Interviewer: A tryptophan sits among charged side chains on a largely helical face of our target, a DUF3574 domain-containing protein from Rhizobiaceae. The binder facing it is a 93-residue minibinder.

The target sequence is MYLIQILLPVIGPQSDRPDPYEMLREELTSRFGGMTFHKNAPAEGLWANDDDVEKDAIIIAEVMIDDLHRDWWHAYRKALEDRFQQEEIVIRALPMARL

The starting binder is PLEREVLRAFRARARRRARRYLRRARRSDDDEPTIAVGFELTLYGFVYEFGRRHPRLLPRLRRVGREVAEEFEDDLEAVLALARRRERARNNQ

Predicted starting complex, target first:
Amino acid sequence: MYLIQILLPVIGPQSDRPDPYEMLREELTSRFGGMTFHKNAPAEGLWANDDDVEKDAIIIAEVMIDDLHRDWWHAYRKALEDRFQQEEIVIRALPMARL
Amino acid sequence: PLEREVLRAFRARARRRARRYLRRARRSDDDEPTIAVGFELTLYGFVYEFGRRHPRLLPRLRRVGREVAEEFEDDLEAVLALARRRERARNNQ
């Protein structure tokens, strides 16, 4: 199984737009049955980096899934990039075992 | 009760959104995964929009949303098959 991590920018309050984080929560809840948000999660421990310095705060959405459906995640990433107005949103899939 | 009427209104609107999405997707150049994700987000997004006004109904709104998605399964598959055929035709040129 896999832990999926979606790295999202922290965006300020928007006037009257739907909250993009709550939209994402509903989408992942509807498809996978649940998800969690973390602020400043330890994503650095997942990379073999020797001198990376991440200065900006991030929000990480996490979901655990049994099967990796790459085409779905590729298309979902494109939708998130449009919604968050980002050129690139990082989605990582980490192999894991649930105990 | 009022709850049943709210769910009926949600279902009718969800159906209209599903039909509208698939009509547009049928005419688009989008690939199969893009169409599949867009259909799901159309319904999940509407669950969110409608559920904000009816938070206690959210589990039931999710269930109705799934029922609508199942109702349109064959229509969605037809659009996905069309997208695959168009992709193949483009790659053969």

How do they meet?

Designer: The structures and outcomes here are all model predictions, so experiments might show something different. That tryptophan, the target's Trp72, meets Val37 and Glu40 on the binder's second helix. The same helix presents Pro33, Leu41, Tyr44, Val47 and Tyr48, while the third supplies Arg62. Each trial edits the reference, meaning the best binder so far, and is compared with it.

Interviewer: Aspartate in place of Tyr48: keep or toss, binding-wise?

Designer: Toss; predicted binding worsens greatly. The tyrosine lies against the target's Pro18, Glu22, Met23 and Glu26, and with aspartate no dependable bound structure emerges. The likely cost is trading a broad ring for a short acid beside target glutamates that repel it.

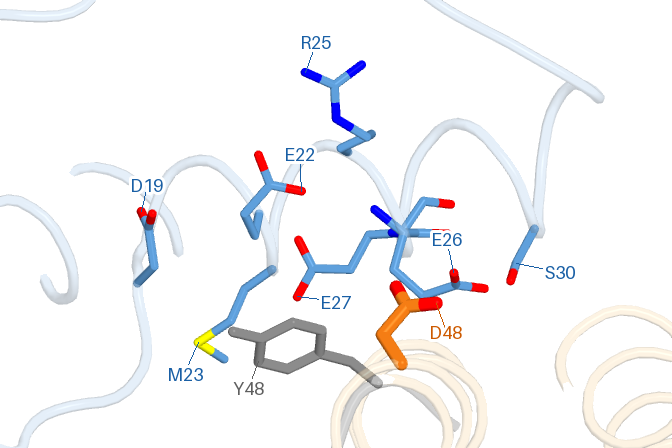
Aspartate (orange) in place of Tyr48 (gray), overlaid on the reference pose, with target residues including Glu22, Met23 and Glu26 in blue. These views use one predicted model apiece and draw its polar contacts as dashes; some don't hold up in repeat predictions, and the text doesn't count them.

Interviewer: We are deciding what to keep, so should valine in place of Leu41, with leucine in place of Arg62, bind worse than the reference?

Designer: Yes, it is predicted to bind far worse. Leu41 reaches the target's Glu27 and Tyr76, while Arg62 touches target Thr29 and forms a salt bridge with Glu26. The variant's placement is uncertain. Valine has less reach and leucine cannot pair with a charge, so either edit could be responsible.

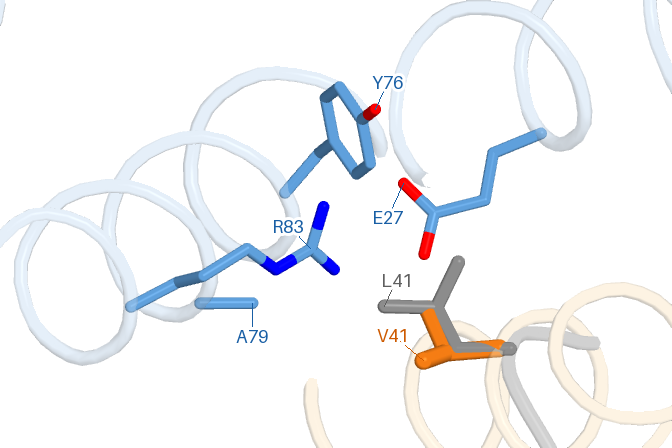
Valine in place of Leu41, on the reference pose, with target Glu27 and Tyr76.

Interviewer: Would alanine in place of Val37, with isoleucine in place of Tyr48, bind less well?

Designer: Yes, much less well, by prediction. Val37 nestles against the target's Trp72, Ala75 and Tyr76, and Tyr48 covers the area around target Met23. No reliable contacts can be assigned afterward. Both replacements are nonpolar but smaller, which suggests that greasiness without the same shape is insufficient.

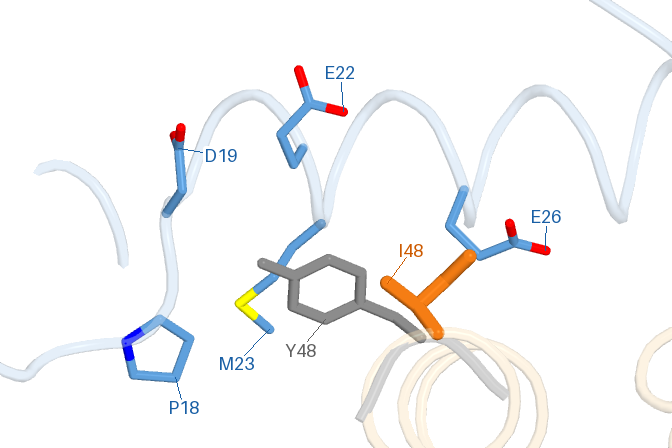
Isoleucine in place of Tyr48, on the reference pose, with target Pro18, Glu22, Met23 and Glu26.

Interviewer: Does aspartate in place of Glu40 bind less or more avidly than the reference?

Designer: About equally avidly, as modelled, so Glu40 stays. Aspartate keeps the salt bridge to the target's Arg31 and the hydrogen bond to its Trp72. Packing against that tryptophan goes, as does the contact of binder Tyr44 with target Glu27. The polar bonds therefore seem to be this position's main contribution.

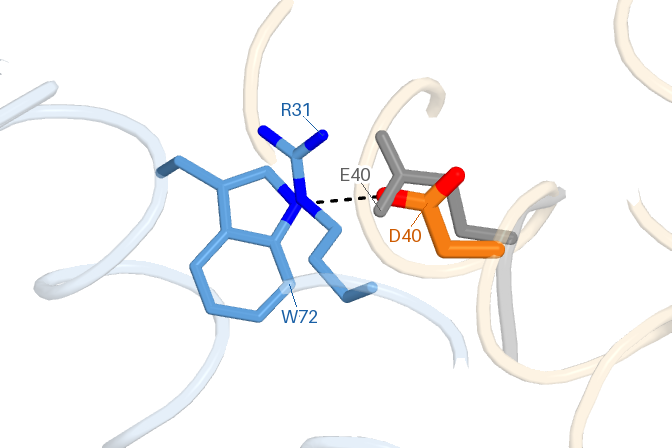
Aspartate in place of Glu40, with target Arg31 and Trp72.

Interviewer: Is serine in place of Thr34, with glycine in place of Arg62, an upgrade?

Designer: No, it's a steep predicted downgrade. Thr34, on the second helix, only grazes the target's Ala75, whereas Arg62 pairs with its Glu26. The variant has no convincing docked position. Glycine removes the charge and can loosen a helix, making it the likelier culprit, though the edits aren't separated.

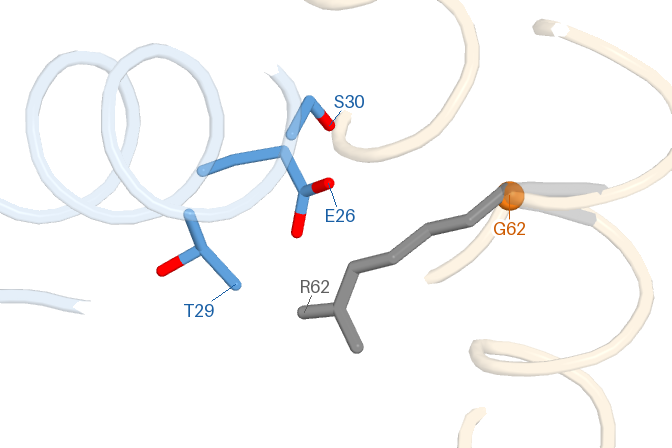
Glycine in place of Arg62, on the reference pose, with target Glu26, Thr29 and Ser30.

Interviewer: Lysine in place of Glu40, with tryptophan in place of Tyr48: keep or toss?

Designer: Toss; computed binding falls sharply. Glu40's bonds to the target's Arg31 and Trp72, and Tyr48's packing, give way to an unresolved interface. Lysine would bring a positive charge toward that arginine, and tryptophan may be too bulky for the tyrosine's spot.

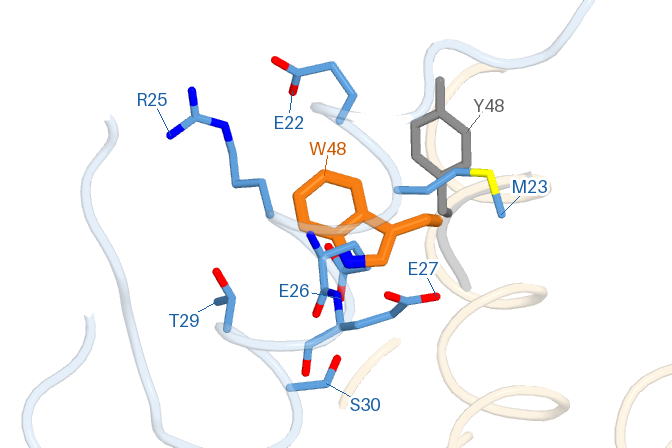
Tryptophan in place of Tyr48, on the reference pose, with target Glu22, Met23 and Glu26.

Interviewer: Should histidine in place of Glu40, with threonine in place of Arg62, bind worse than the reference?

Designer: Yes, far worse in the prediction. The original residues form salt bridges with the target's Arg31 and Glu26, respectively. The new contacts are uncertain, but a mostly neutral histidine and a short threonine are unlikely to replace those charge pairs.

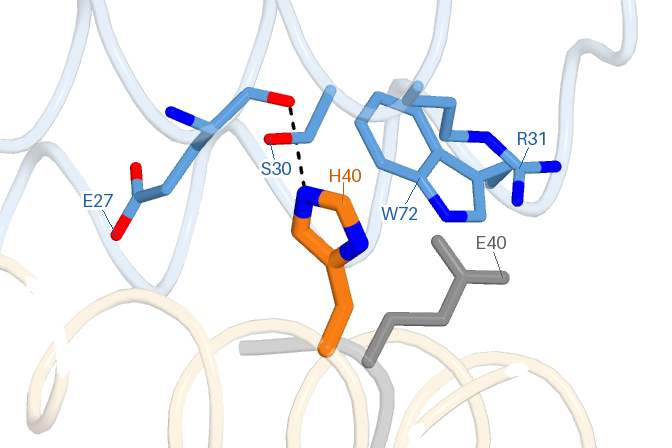
Histidine in place of Glu40, with target Arg31 and Trp72.

Interviewer: Would tryptophan in place of Val37, with asparagine in place of Leu41, bind less well?

Designer: Yes, it is expected to bind far less well. Val37 and Leu41 sit a helical turn apart and both touch the target's Tyr76. The variant finds no clear seat. Tryptophan may crowd this patch, while asparagine puts a polar amide where leucine offers hydrocarbon.

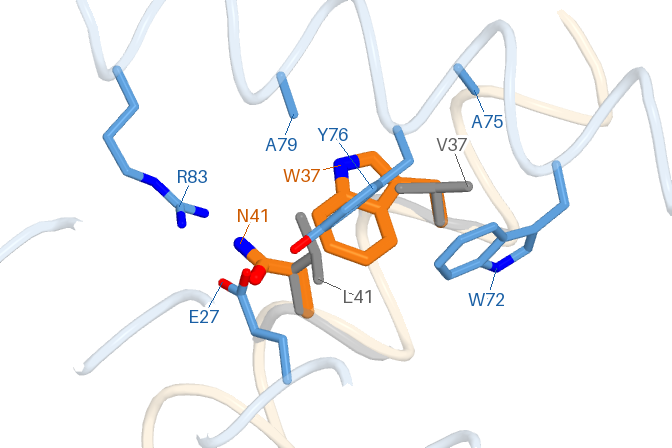
Tryptophan in place of Val37 and asparagine in place of Leu41, on the reference pose, with target Trp72, Ala75 and Tyr76.

Interviewer: Does leucine in place of Pro33, with glutamate in place of Leu41, bind less or more avidly?

Designer: Much less avidly, as computed. Pro33 rests on the target's Asp71, and Leu41 on its Glu27 and Tyr76, but the variant cannot be placed reliably. The new glutamate probably repels target Glu27, and losing proline may also alter the local backbone.

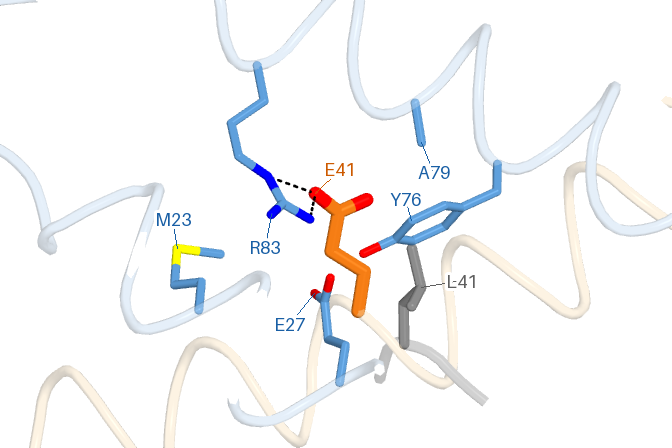
Glutamate in place of Leu41, with target Glu27, Tyr76 and Arg83.

Interviewer: Is phenylalanine in place of Val37, with methionine in place of Glu40, an upgrade?

Designer: No, it's a large downgrade in modelled binding. Both original residues touch the target's Trp72, and how their replacements sit is unclear. Phenylalanine may overfill the valine's space, and methionine lacks the carboxylate that bonds with target Arg31 and Trp72.

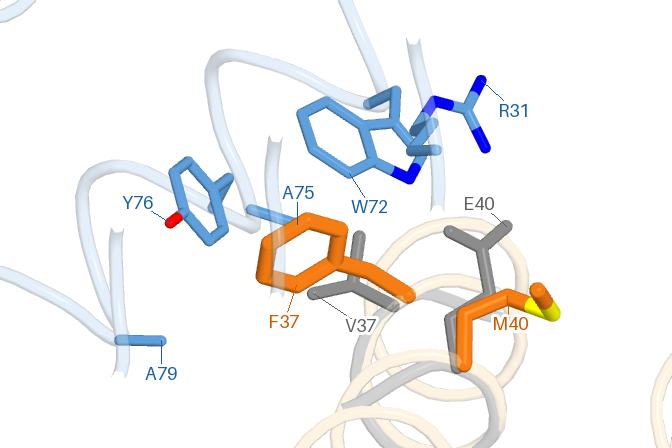
Phenylalanine in place of Val37 and methionine in place of Glu40, on the reference pose, with target Arg31, Trp72 and Tyr76.

Interviewer: Glutamine in place of Tyr44, with serine in place of Leu58: keep or toss?

Designer: Toss; predicted binding worsens. Tyr44 spreads across the target's Glu27, Ser30 and Arg31, while Leu58, on the third helix, just brushes its Glu26. The new arrangement is doubtful. Losing the flat ring is a plausible cause, although serine may contribute.

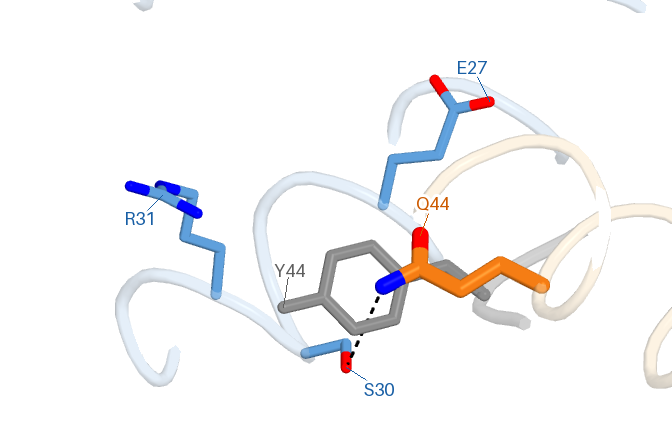
Glutamine in place of Tyr44, with target Glu27, Ser30 and Arg31.

Interviewer: Should histidine in place of Leu58 bind worse than the reference?

Designer: No, it is predicted to bind better. Where leucine hardly reaches the target's Glu26, histidine makes a hydrogen bond to it. A ring that can donate such a bond probably suits this acidic neighbour better than hydrocarbon does. The His58 design becomes the reference.

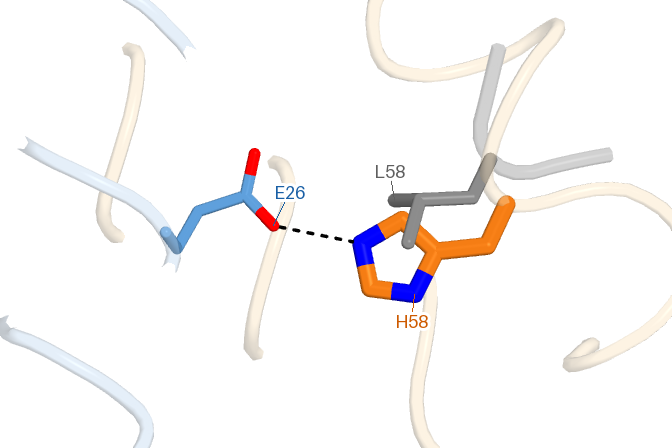
Histidine in place of Leu58, with target Glu26.

Interviewer: Would glutamate in place of both Tyr48 and Arg62 bind less well?

Designer: Yes, far less well, as modelled. Tyr48's ring and Arg62's positive charge converge on the target's Glu26, and without them no trustworthy complex appears. Added acids would presumably be repelled by that glutamate and nearby target Glu22, consistent with aspartate at binder position 48.

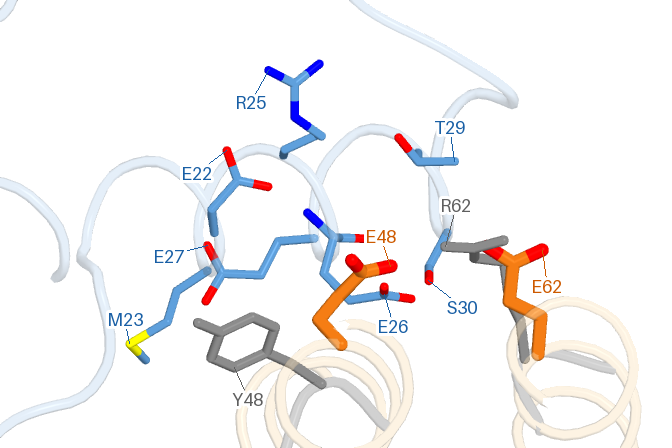
Glutamate in place of Tyr48 and Arg62, on the reference pose, with target Glu22, Met23, Glu26 and Thr29.

Interviewer: Does glutamate in place of Arg13, with methionine in place of Gly65, bind less or more avidly?

Designer: More avidly, by prediction, and both edits join His58 in the reference. Position 13 is on the binder's first helix and 65 on its third. Neither touches the target consistently before or after, so contacts don't explain the gain. Methionine favors a helix more than glycine does and might steady the fold, but neither edit can take sole credit.

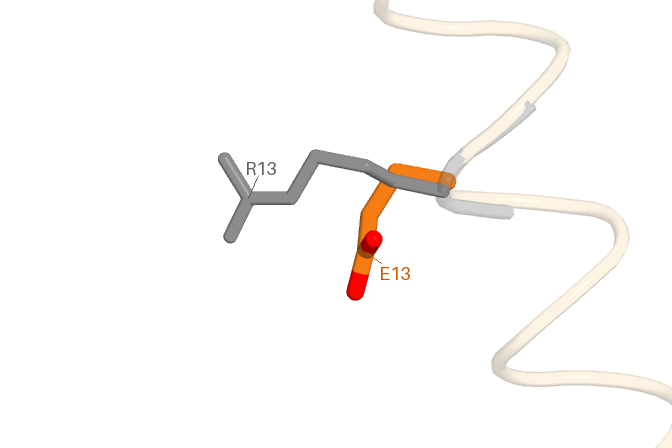
Glutamate in place of Arg13, with no target residue close enough to draw.

Interviewer: Is glutamate in place of Leu41, with histidine in place of Tyr44, an upgrade?

Designer: No, it's a severe predicted downgrade. In this reference Leu41 meets the target's Glu27 and Tyr76, and Tyr44 its Glu27 and Ser30. The variant's position is unsettled. As before, an acid near target Glu27 looks unfavorable, and histidine offers less surface than tyrosine.

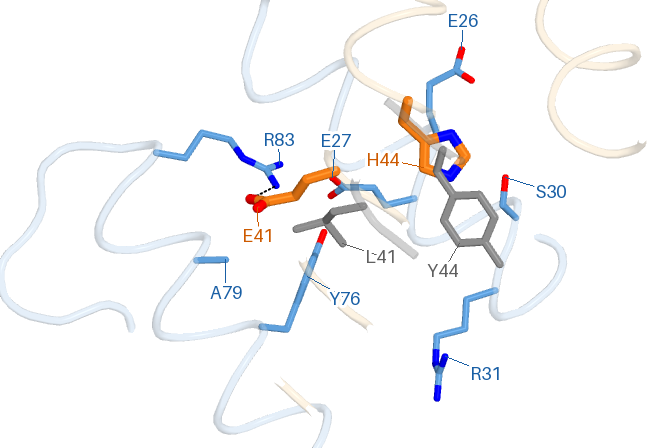
Glutamate in place of Leu41 and histidine in place of Tyr44, with target Glu27, Ser30 and Tyr76.

Interviewer: Tyrosine in place of Glu40: keep or toss?

Designer: Toss; expected binding is far weaker. Glutamate bonds with the target's Arg31 and Trp72, whereas tyrosine leaves no well-defined interface. This edit stands alone, so the loss belongs to this position. Since aspartate is tolerated, the missing charge is a likely cause, perhaps along with the ring's bulk.

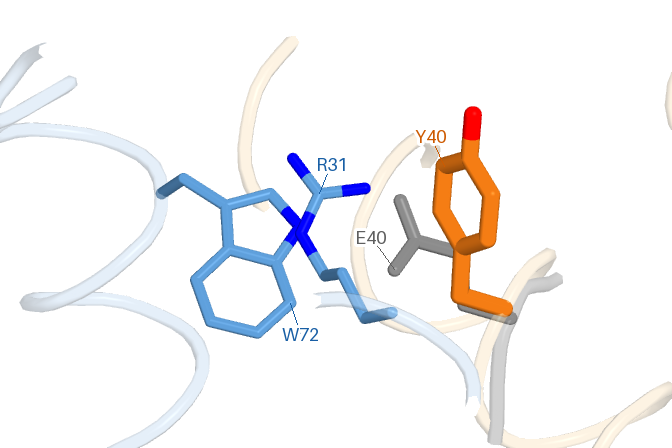
Tyrosine in place of Glu40, with target Arg31 and Trp72.

Interviewer: Should alanine in place of Glu3, with valine in place of Phe46, bind worse than the reference?

Designer: No, it is computed to bind better, and both edits carry forward. Position 3 on the binder's first helix and position 46 on its second make no lasting target contact in either design. Binder Tyr48 also stops touching target Pro18. The contacts leave this improvement unexplained, and either edit might produce it.

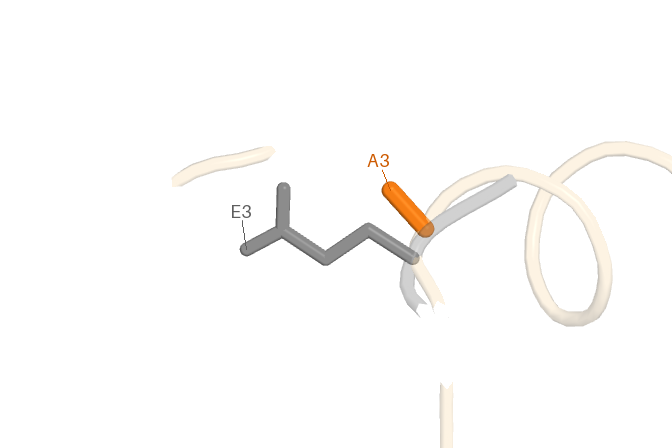
Alanine in place of Glu3, with no target residue close enough to draw.

Interviewer: Which design is best overall?

Designer: The one with alanine in place of Glu3, glutamate in place of Arg13, valine in place of Phe46, histidine in place of Leu58 and methionine in place of Gly65. It is predicted to bind far better than the start, with a confidently modelled interface.

Its sequence is PLAREVLRAFRAEARRRARRYLRRARRSDDDEPTIAVGFELTLYGVVYEFGRRHPRLHPRLRRVMREVAEEFEDDLEAVLALARRRERARNNQ

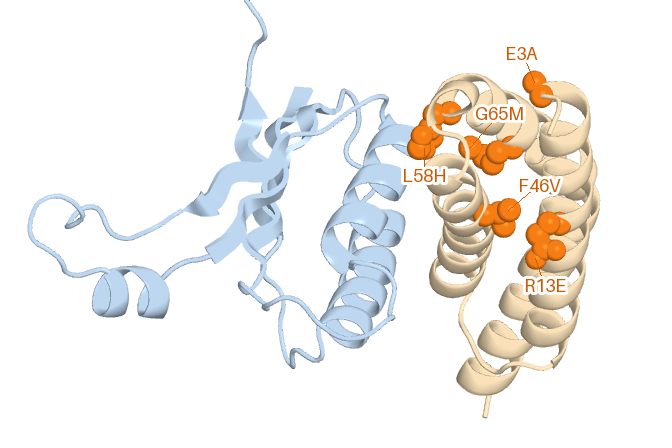
The whole final complex, with the target pale blue, the binder pale orange and side chains that differ from the start as orange spheres.

Interviewer: What does this target want from a binder?

Designer: The predictions favor a helix with an acid at position 40, glutamate or aspartate, for the target's Arg31 and Trp72, and tyrosine at 48 against its Glu22, Met23 and Glu26. They also favor keeping the binder's compact Val37 and nonpolar Leu41 against target Tyr76, and its aromatic Tyr44 over target Glu27, Ser30 and Arg31, though that evidence comes from paired edits. Binder Pro33 and Val47 complete this face.

From the third helix, the target's Glu26 is best served by a hydrogen-bonding histidine at 58 and, judging from paired edits, a positive arginine at 62. Positions away from the interface can also improve predicted binding. The designs to avoid are those that put acids at binder positions 41, 48 or 62, remove the acid at 40, put large rings at 37, or shrink the tyrosines that cover the target's helix.